Student: One phenylalanine stands out in this site, on a helix of the target, a YolD-like family protein from Chengkuizengella sediminis. The binder is an 89-residue minibinder.

Target sequence: MILPEHKERINDYQYERDRKTKPVLAEEEVNVISQQLSDSILSESEITVELFRAFGQNAFKTGTVIKIDTQLSQIRLEHEDEYEWIKFDDIVGVS

Starting binder: LAEIIREIRSYERQLRAYARRLQRLENANNANLRALRKKGLSGAKYNKIMRKIEFNHLTASVKVLLKAKNVRFKLRERQEELARALAAQ

In silico complex, binder last:
């Protein structure tokens, strides 16, 4: 196989071009997500939150919402003895 | 360039409006809870109504926050577009 000497520095540009753009949530998605987060905190039920990742696949985190902080725009998701804060900006789905 | 700047200013206004809406929702929730306490209901009946009030408040508040998130994404995108346009001059 003959590869031309015109090999470019495409890996650096591919990295930036592979950056995903955050989706704009439709009105129905906003309604469903808001209800499911509220249900989780009030019913102490587990949910799975889909989190946007600029590169690679989105992350999925399972737990119970134990707090919704409307001032800092984040939720506290707890699973077993561990917890994490998740920003609304990263949330693209709940199941 | 001027259209990009106008859109940025429009998004900034929308975010301030969402912040005011969140404050109004909190104020309404507090008023609803005060009205509930004045009824003197029993513990079980009080808790049932209180949970309904809190569910409605949380759902409405999170909905506004998610809508504001959509606007923040659009604002960021237009700010980056402006920066690219200025760098090309």
């Amino acid at each position: 196989m003959i590869l031309p000497e015109h090999k470019e520095r495409i890996n650096d540009y591919q990295y930036e071009r592979d950056r995903k753009t955050k989706p704009v949530l439709a009105e129905e998605e906003v309604n469903v997500i808001s209800q499911q987060l509220s249900d989780s905190i009030l019913s102490e039920s587990e949910i799975t939150v889909e989190l946007f990742r600029a590169f690679g696949q989105n992350a999925f985190k399972t737990g119970t919402v134990i707090k919704i902080d409307t001032q800092l725009s984040q939720i506290r998701l707890e699973h077993e003895d561990e917890y994490e804060w998740i920003k609304f900006d990263d949330i693209v789905g709940v199941s | 360039l001027a259209e990009i700047i106008r859109e940025i200013r429009s998004y900034e206004r929308q975010l301030r409006a969402y912040a005011r809406r969140l404050q109004r929702l909190e104020n309404a929730n507090n008023a609803n809870l005060r009205a509930l306490r004045k009824k003197g209901l029993s513990g079980a009946k009080y808790n049932k109504i209180m949970r309904k009030i809190e569910f409605n408040h949380l759902t409405a508040s999170v909905k506004v926050l998610l809508k504001a998130k959509n606007v923040r994404f659009k604002l960021r995108e237009r700010q980056e577009e402006l920066a690219r346009a200025l760098a090309a001059q």

Tutor: That is the target's Phe88, which meets Val62, Leu65, Leu66 and Lys69 on the binder's second helix. This helix stretches from the target's Leu42 to its loop around Lys22. Every structure, gain, loss and tie here is a computed estimate, with nothing measured. Each candidate is made from the best design so far, the incumbent, and compared with it.

Student: Does the Leu58Asn variant bind more tightly than the starting design?

Tutor: Yes, it is predicted to, and it becomes the incumbent. Leu58 lies against the target's Leu42, whereas Asn58 touches Ile68, and the binder's Arg51 takes over at Leu42. The binder's Lys63 loses a hydrogen bond to the target's Asn31. The smaller side chain may let the helix settle differently.

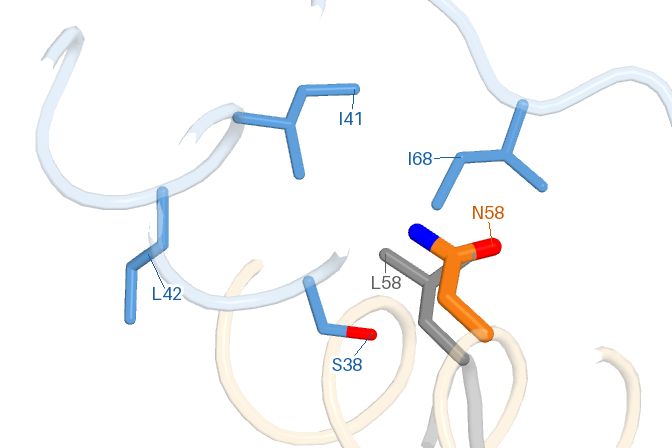
Leu58Asn near the target's Leu42 and Ile68, with the old side chain gray, the new one orange and target residues blue. Here and below, any dashes link polar atoms that lie close in one sampled model; the text goes by what most predictions agree on, which may be fewer bonds.

Student: Might Leu66Phe make this a weaker binder?

Tutor: Yes, weaker in the prediction. Leu66 nestles among the target's Val30, Ile33 and Phe88, and with phenylalanine no reliable complex emerges. A rigid ring is probably too bulky for that hydrophobic patch.

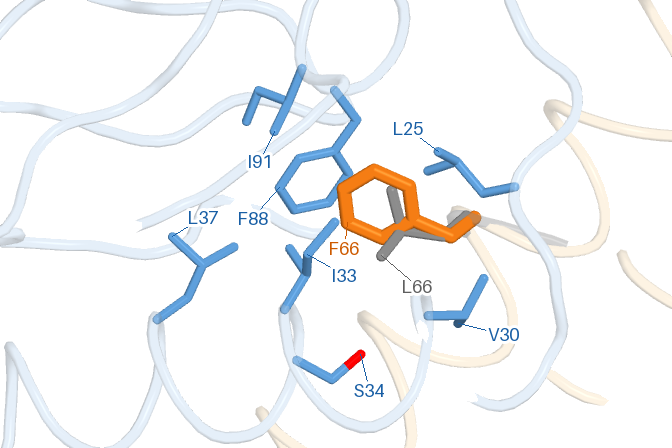
Leu66Phe beside the target's Val30, Ile33 and Phe88.

Student: Tell me if Phe73Lys compromises binding.

Tutor: Yes, predicted binding is compromised. Phe73 rests on the target loop at Thr21, Lys22 and Val24, while the lysine candidate cannot be placed with confidence. Plausibly the loop prefers a broad ring to a flexible positive charge beside its own lysine.

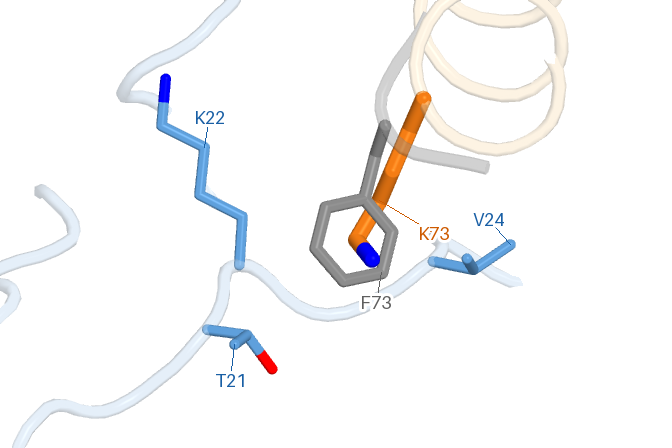
Phe73Lys with the target's Thr21, Lys22 and Val24.

Student: Would binding be better or worse after Thr59Leu, Arg72Leu and Lys74Ala?

Tutor: Far worse, by the computation. In the incumbent, Thr59 hydrogen-bonds to the target's Ser38, Arg72 forms a salt bridge with Asp89, and Lys74 leans on Val24. The replacements supply neither hydroxyl nor charge, and the binding mode becomes uncertain. No single mutation can be blamed.

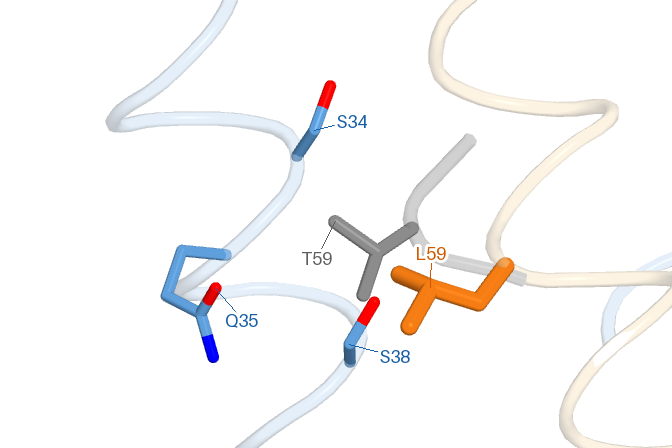
Thr59Leu with the target's Ser34, Gln35 and Ser38.

Student: Does Thr59Ile hurt binding?

Tutor: No, predicted binding is essentially unchanged, so the incumbent stays. Ile59 gives up the hydrogen bonds to the target's Ser38 but keeps a backbone one to Ser34. The threonine hydroxyl seems dispensable.

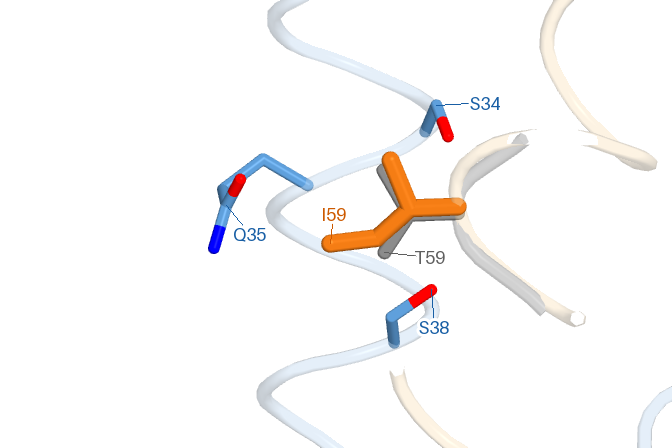
Thr59Ile with the target's Ser34, Gln35 and Ser38.

Student: Explain what Glu26Val does to binding.

Tutor: It leaves modelled binding about the same and is not kept. Glu26, on the binder's first helix, only grazes the target's Thr70 and Gln71, and valine makes no lasting contact. Little seems to be at stake there.

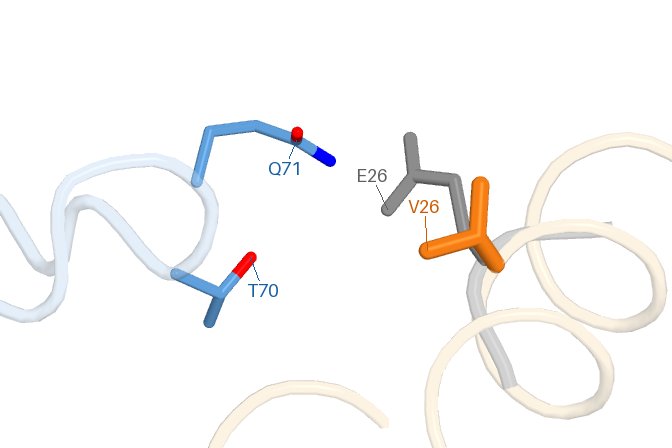
Glu26Val near the target's Thr70 and Gln71.

Student: With Val62Lys, Lys63Tyr and Asn70Tyr, does the candidate bind more tightly than the incumbent?

Tutor: No, it is expected to bind far less tightly. Val62 sits against the target's Ser34, Ile68 and Phe88, Lys63 against Val30 and Asn31, and Asn70 hydrogen-bonds to the backbone of Leu25. The candidate has no dependable arrangement. Burying a charge at 62 could be costly, but either tyrosine might also interfere.

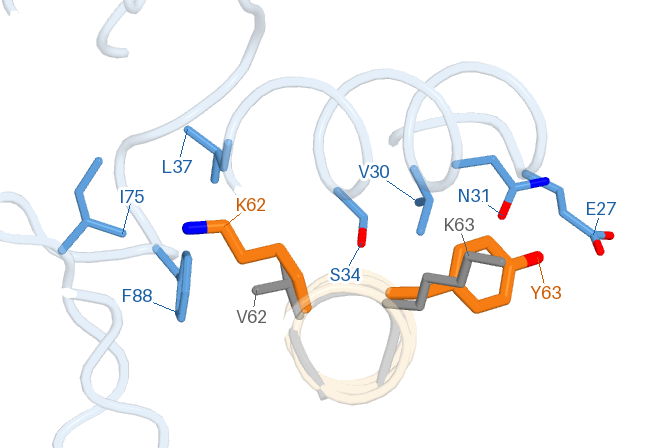
Lys63Tyr and Val62Lys, overlaid on the earlier design's pose, near the target's Val30, Asn31, Ser34 and Phe88.

Student: I wonder whether Val62Ala weakens the binder.

Tutor: It is predicted to be far stronger, in fact, and becomes the incumbent. Ala62 lets go of the target's Ile68 but still touches Ser34 and Phe88. The binder's Leu66 now reaches Ser34, and Lys63 regains its hydrogen bond to Asn31, though Lys69 loses one to the backbone of Ile91. I infer that a lone methyl group lets the helix fit more snugly.

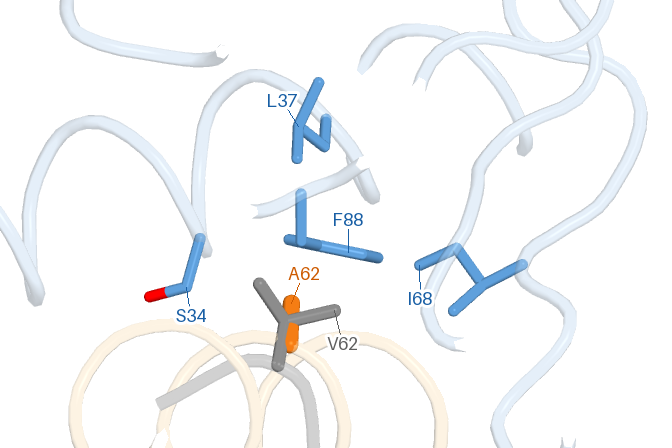
Val62Ala among the target's Ser34, Leu37, Ile68 and Phe88.

Student: Tell me if Arg51Phe, Ala62Ser and Lys63Tyr together compromise binding.

Tutor: Yes, severely, in the prediction. They alter Arg51's contact with the target's Leu42, Ala62's with Ser34 and Phe88, and Lys63's hydrogen bond to Asn31, and no convincing complex results. Lys63Tyr has now appeared in two poor candidates, but never alone, so it is only a suspect.

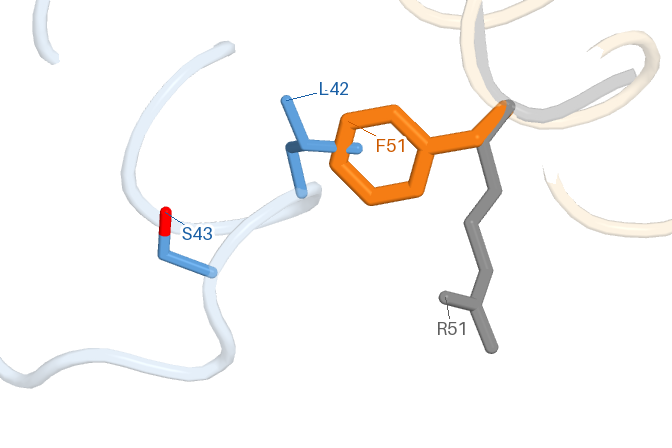
Arg51Phe, overlaid on the earlier design's pose, beside the target's Leu42 and Ser43.

Student: Is binding better or worse after Asn58Tyr?

Tutor: Far worse, according to the model. Asn58 touches the target's Ser38 and Ile68, while tyrosine touches Ile41 and Ile68. The binder also loses Arg51's contact with Leu42, Lys63's hydrogen bond to Asn31 and Lys69's contact with Phe88. With these neighbors, the ring may nudge the helix out of position.

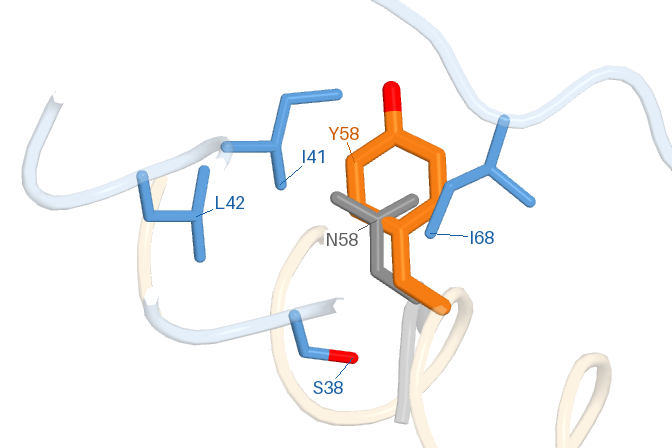
Asn58Tyr with the target's Ser38, Ile41, Leu42 and Ile68.

Student: Does Phe73Tyr hurt binding?

Tutor: No, computed binding is much the same, and the incumbent stands. The ring stays on the target's Lys22 and trades Val24 for Thr21, while the binder's Lys69 slips off Phe88. The loop appears to accept either aromatic residue.

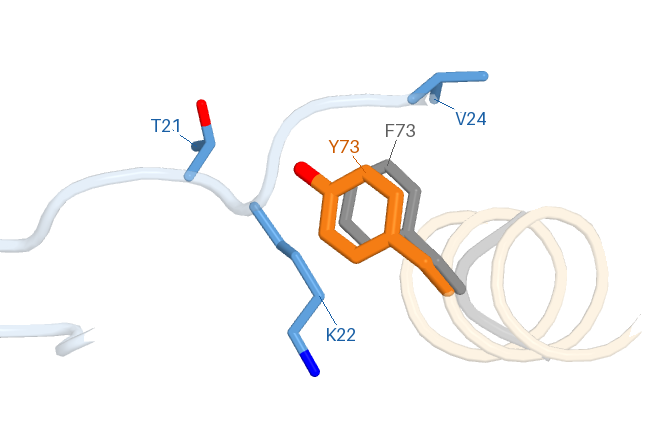
Phe73Tyr with the target's Thr21, Lys22 and Val24.

Student: Explain what Leu66Ile does to binding.

Tutor: It impairs predicted binding. Both side chains touch the target's Val30, Ile33, Ser34 and Phe88, and the binder's Lys67 even gains a salt bridge with Glu27, so the contacts don't explain the drop. Isoleucine branches closer to the backbone, which may suit the patch or the helix less well.

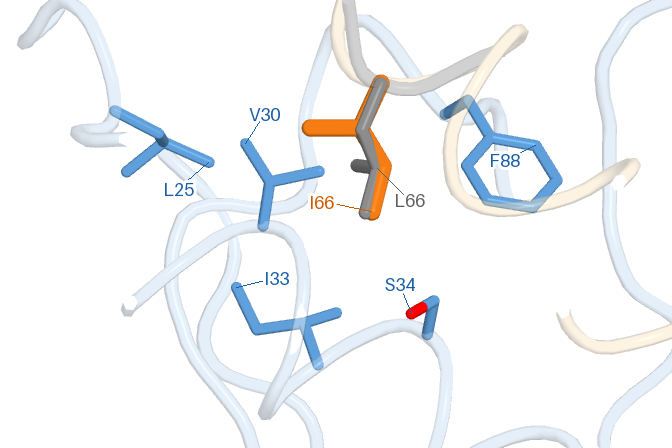
Leu66Ile among the target's Val30, Ile33, Ser34 and Phe88.

Student: Does a candidate with Lys69Ala, Phe73Tyr and Arg76Glu bind more tightly?

Tutor: Yes, more tightly in the prediction, and all three mutations pass into the new incumbent. Ala69 keeps lysine's contact with the target's Asp89 but leaves Phe88. Tyr73 gives up Val24 and hydrogen-bonds to the backbone of Lys22. Position 76 has no stable contact before or after. Phe73Tyr alone is neutral, so the gain presumably involves at least one of the others, but I cannot say which.

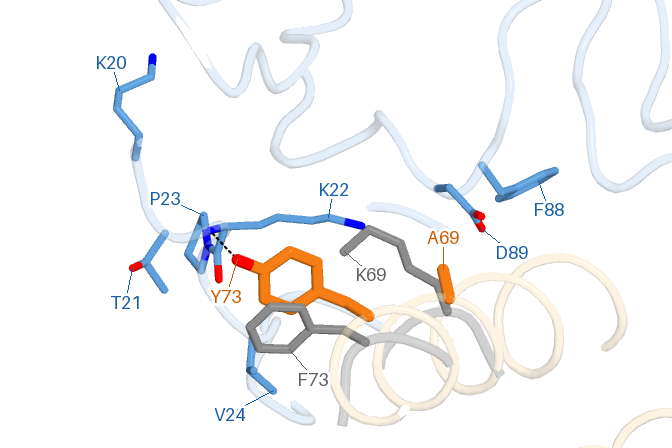
Lys69Ala and Phe73Tyr near the target's Lys22, Val24, Phe88 and Asp89.

Student: Might Asn58Tyr, Thr59Tyr and Ala62Ser make a weaker binder?

Tutor: Not weaker, just equivalent as modelled, so the incumbent remains. Tyr58 reaches beyond the target's Ile68 to Ser38, Ile41 and Leu42. Tyr59 loses threonine's side-chain hydrogen bond to Ser38 but spreads over Asn31, Ser34 and Gln35, and Ser62 keeps alanine's partners. The added packing may offset the earlier cost of Asn58Tyr, although the incumbent has changed too.

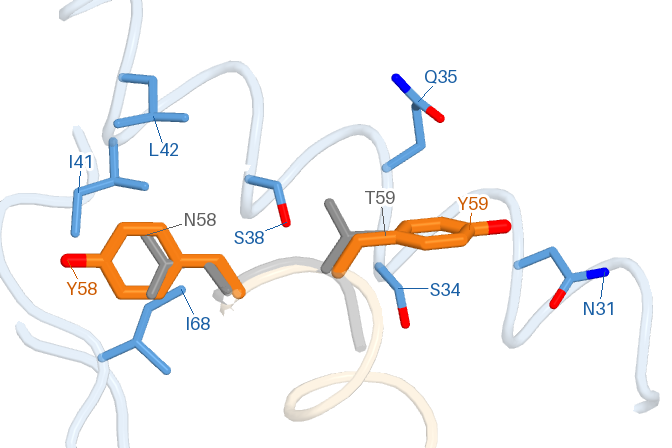
Thr59Tyr and Asn58Tyr along the target's Asn31, Ser34, Gln35, Ser38, Ile41 and Leu42.

Student: Tell me if Phe55Met, Ala62Leu and Ala69Ile compromise binding.

Tutor: Yes, predicted binding falls sharply. Met55 keeps the target's Leu42 but exchanges Ser38 and Asp39 for Ile41. Leu62 adds Leu37 and Ile68, and Ile69 adds Phe88, yet the binder's Arg51 leaves Leu42 and Thr59 loses its backbone hydrogen bond to Ser38. Bulk at 62 may prop the helix away, though this candidate doesn't isolate it.

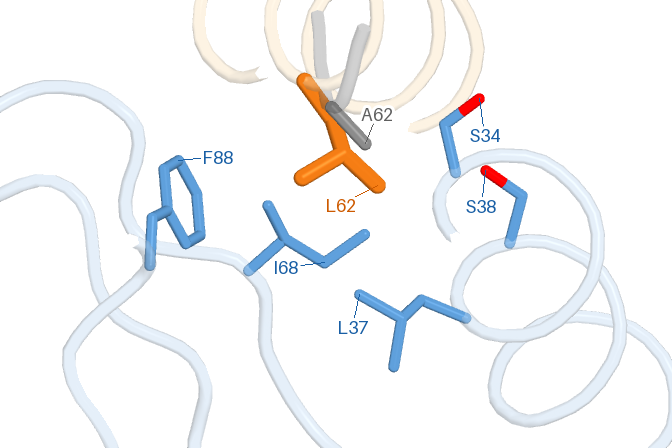
Ala62Leu among the target's Ser34, Leu37, Ser38, Ile68 and Phe88.

Student: Would binding be better or worse after Phe55Thr, Ala62Leu and Asn70Trp?

Tutor: Far worse is the prediction. The ring covering the target's Ser38, Asp39 and Leu42 is removed, position 62 grows beside Phe88, and tryptophan replaces the amide that bonds to Leu25's backbone. No trustworthy placement is found, and any of these could be responsible.

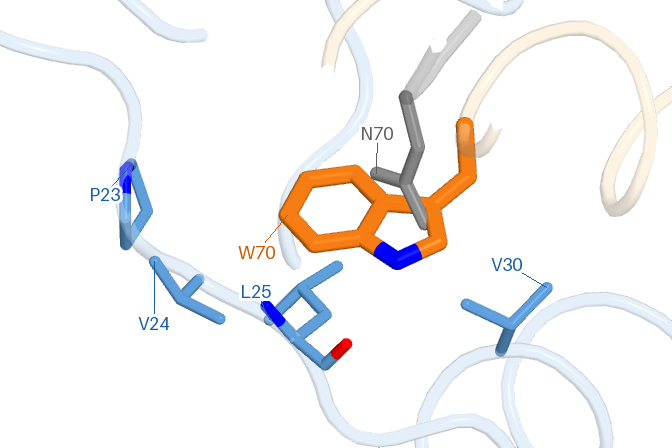
Asn70Trp by the target's Pro23, Val24, Leu25 and Val30.

Student: Do Glu26Arg, Leu66Ala and Ala69Lys hurt binding?

Tutor: Yes, they are expected to hurt it greatly, and the bound structure is left in doubt. Glu26 has no regular target partner, and lysine at 69, beside the target's Asp89, is present in earlier incumbents. My main suspect is therefore Leu66Ala, which would leave a gap against the target's Val30, Ile33 and Phe88.

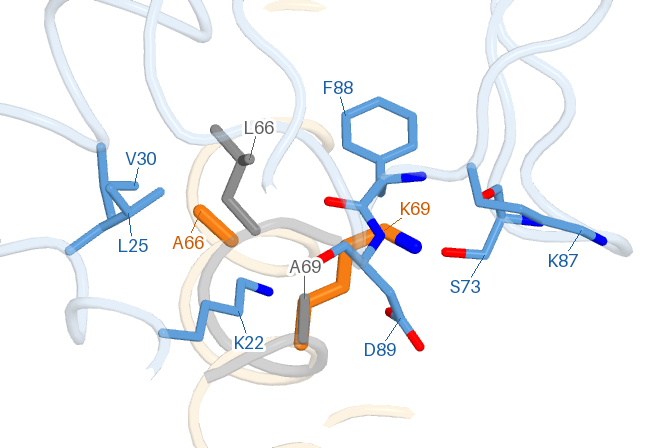
Leu66Ala and Ala69Lys, overlaid on the earlier design's pose, near the target's Val30, Phe88 and Asp89.

Student: Which design comes out best overall?

Tutor: The one carrying Leu58Asn, Val62Ala, Lys69Ala, Phe73Tyr and Arg76Glu. It is predicted to bind far better than the start, with a confidently modelled interface.

Final binder: LAEIIREIRSYERQLRAYARRLQRLENANNANLRALRKKGLSGAKYNKIMRKIEFNHNTASAKVLLKAANVRYKLEERQEELARALAAQ

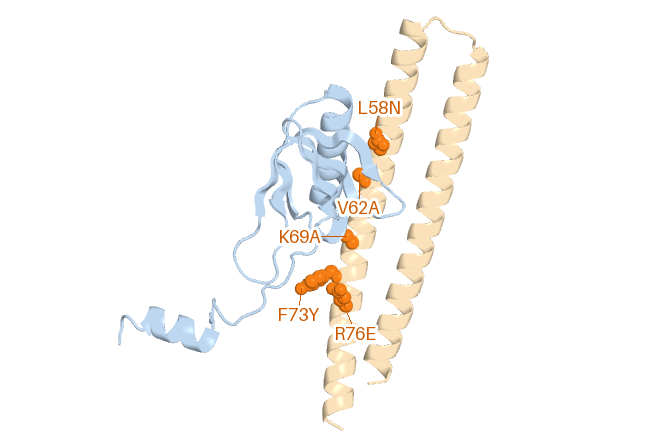
The whole final complex, with the target pale blue, the binder pale orange and side chains that differ from the start as orange spheres.

Student: So what does this target want from a binder?

Tutor: The predictions favor one helix fitted closely across the target's Val30, Ile33, Ser34 and Phe88. At its center they favor a very small residue at binder position 62, with alanine the best supported, and leucine at 66, flanked by Leu65. Toward the target's Ile68 and Leu42, they prefer asparagine to leucine at 58, while 59 tolerates isoleucine as well as threonine. The loop around Lys22 favors an aromatic ring at 73. Alanine at 69 and glutamate at 76 have support only as part of a combination.

The best model also keeps the binder's Arg51 and Phe55 on Leu42, Lys63 hydrogen-bonded to Asn31, Asn70 to Leu25's backbone, and Arg72 paired with Asp89, though none is varied alone. The predictions argue against phenylalanine or isoleucine at 66, lysine at 73, tyrosine at 58 by itself and, less directly, large residues at 62 or alanine at 66. Here they favor a close fit over simply touching more of the target.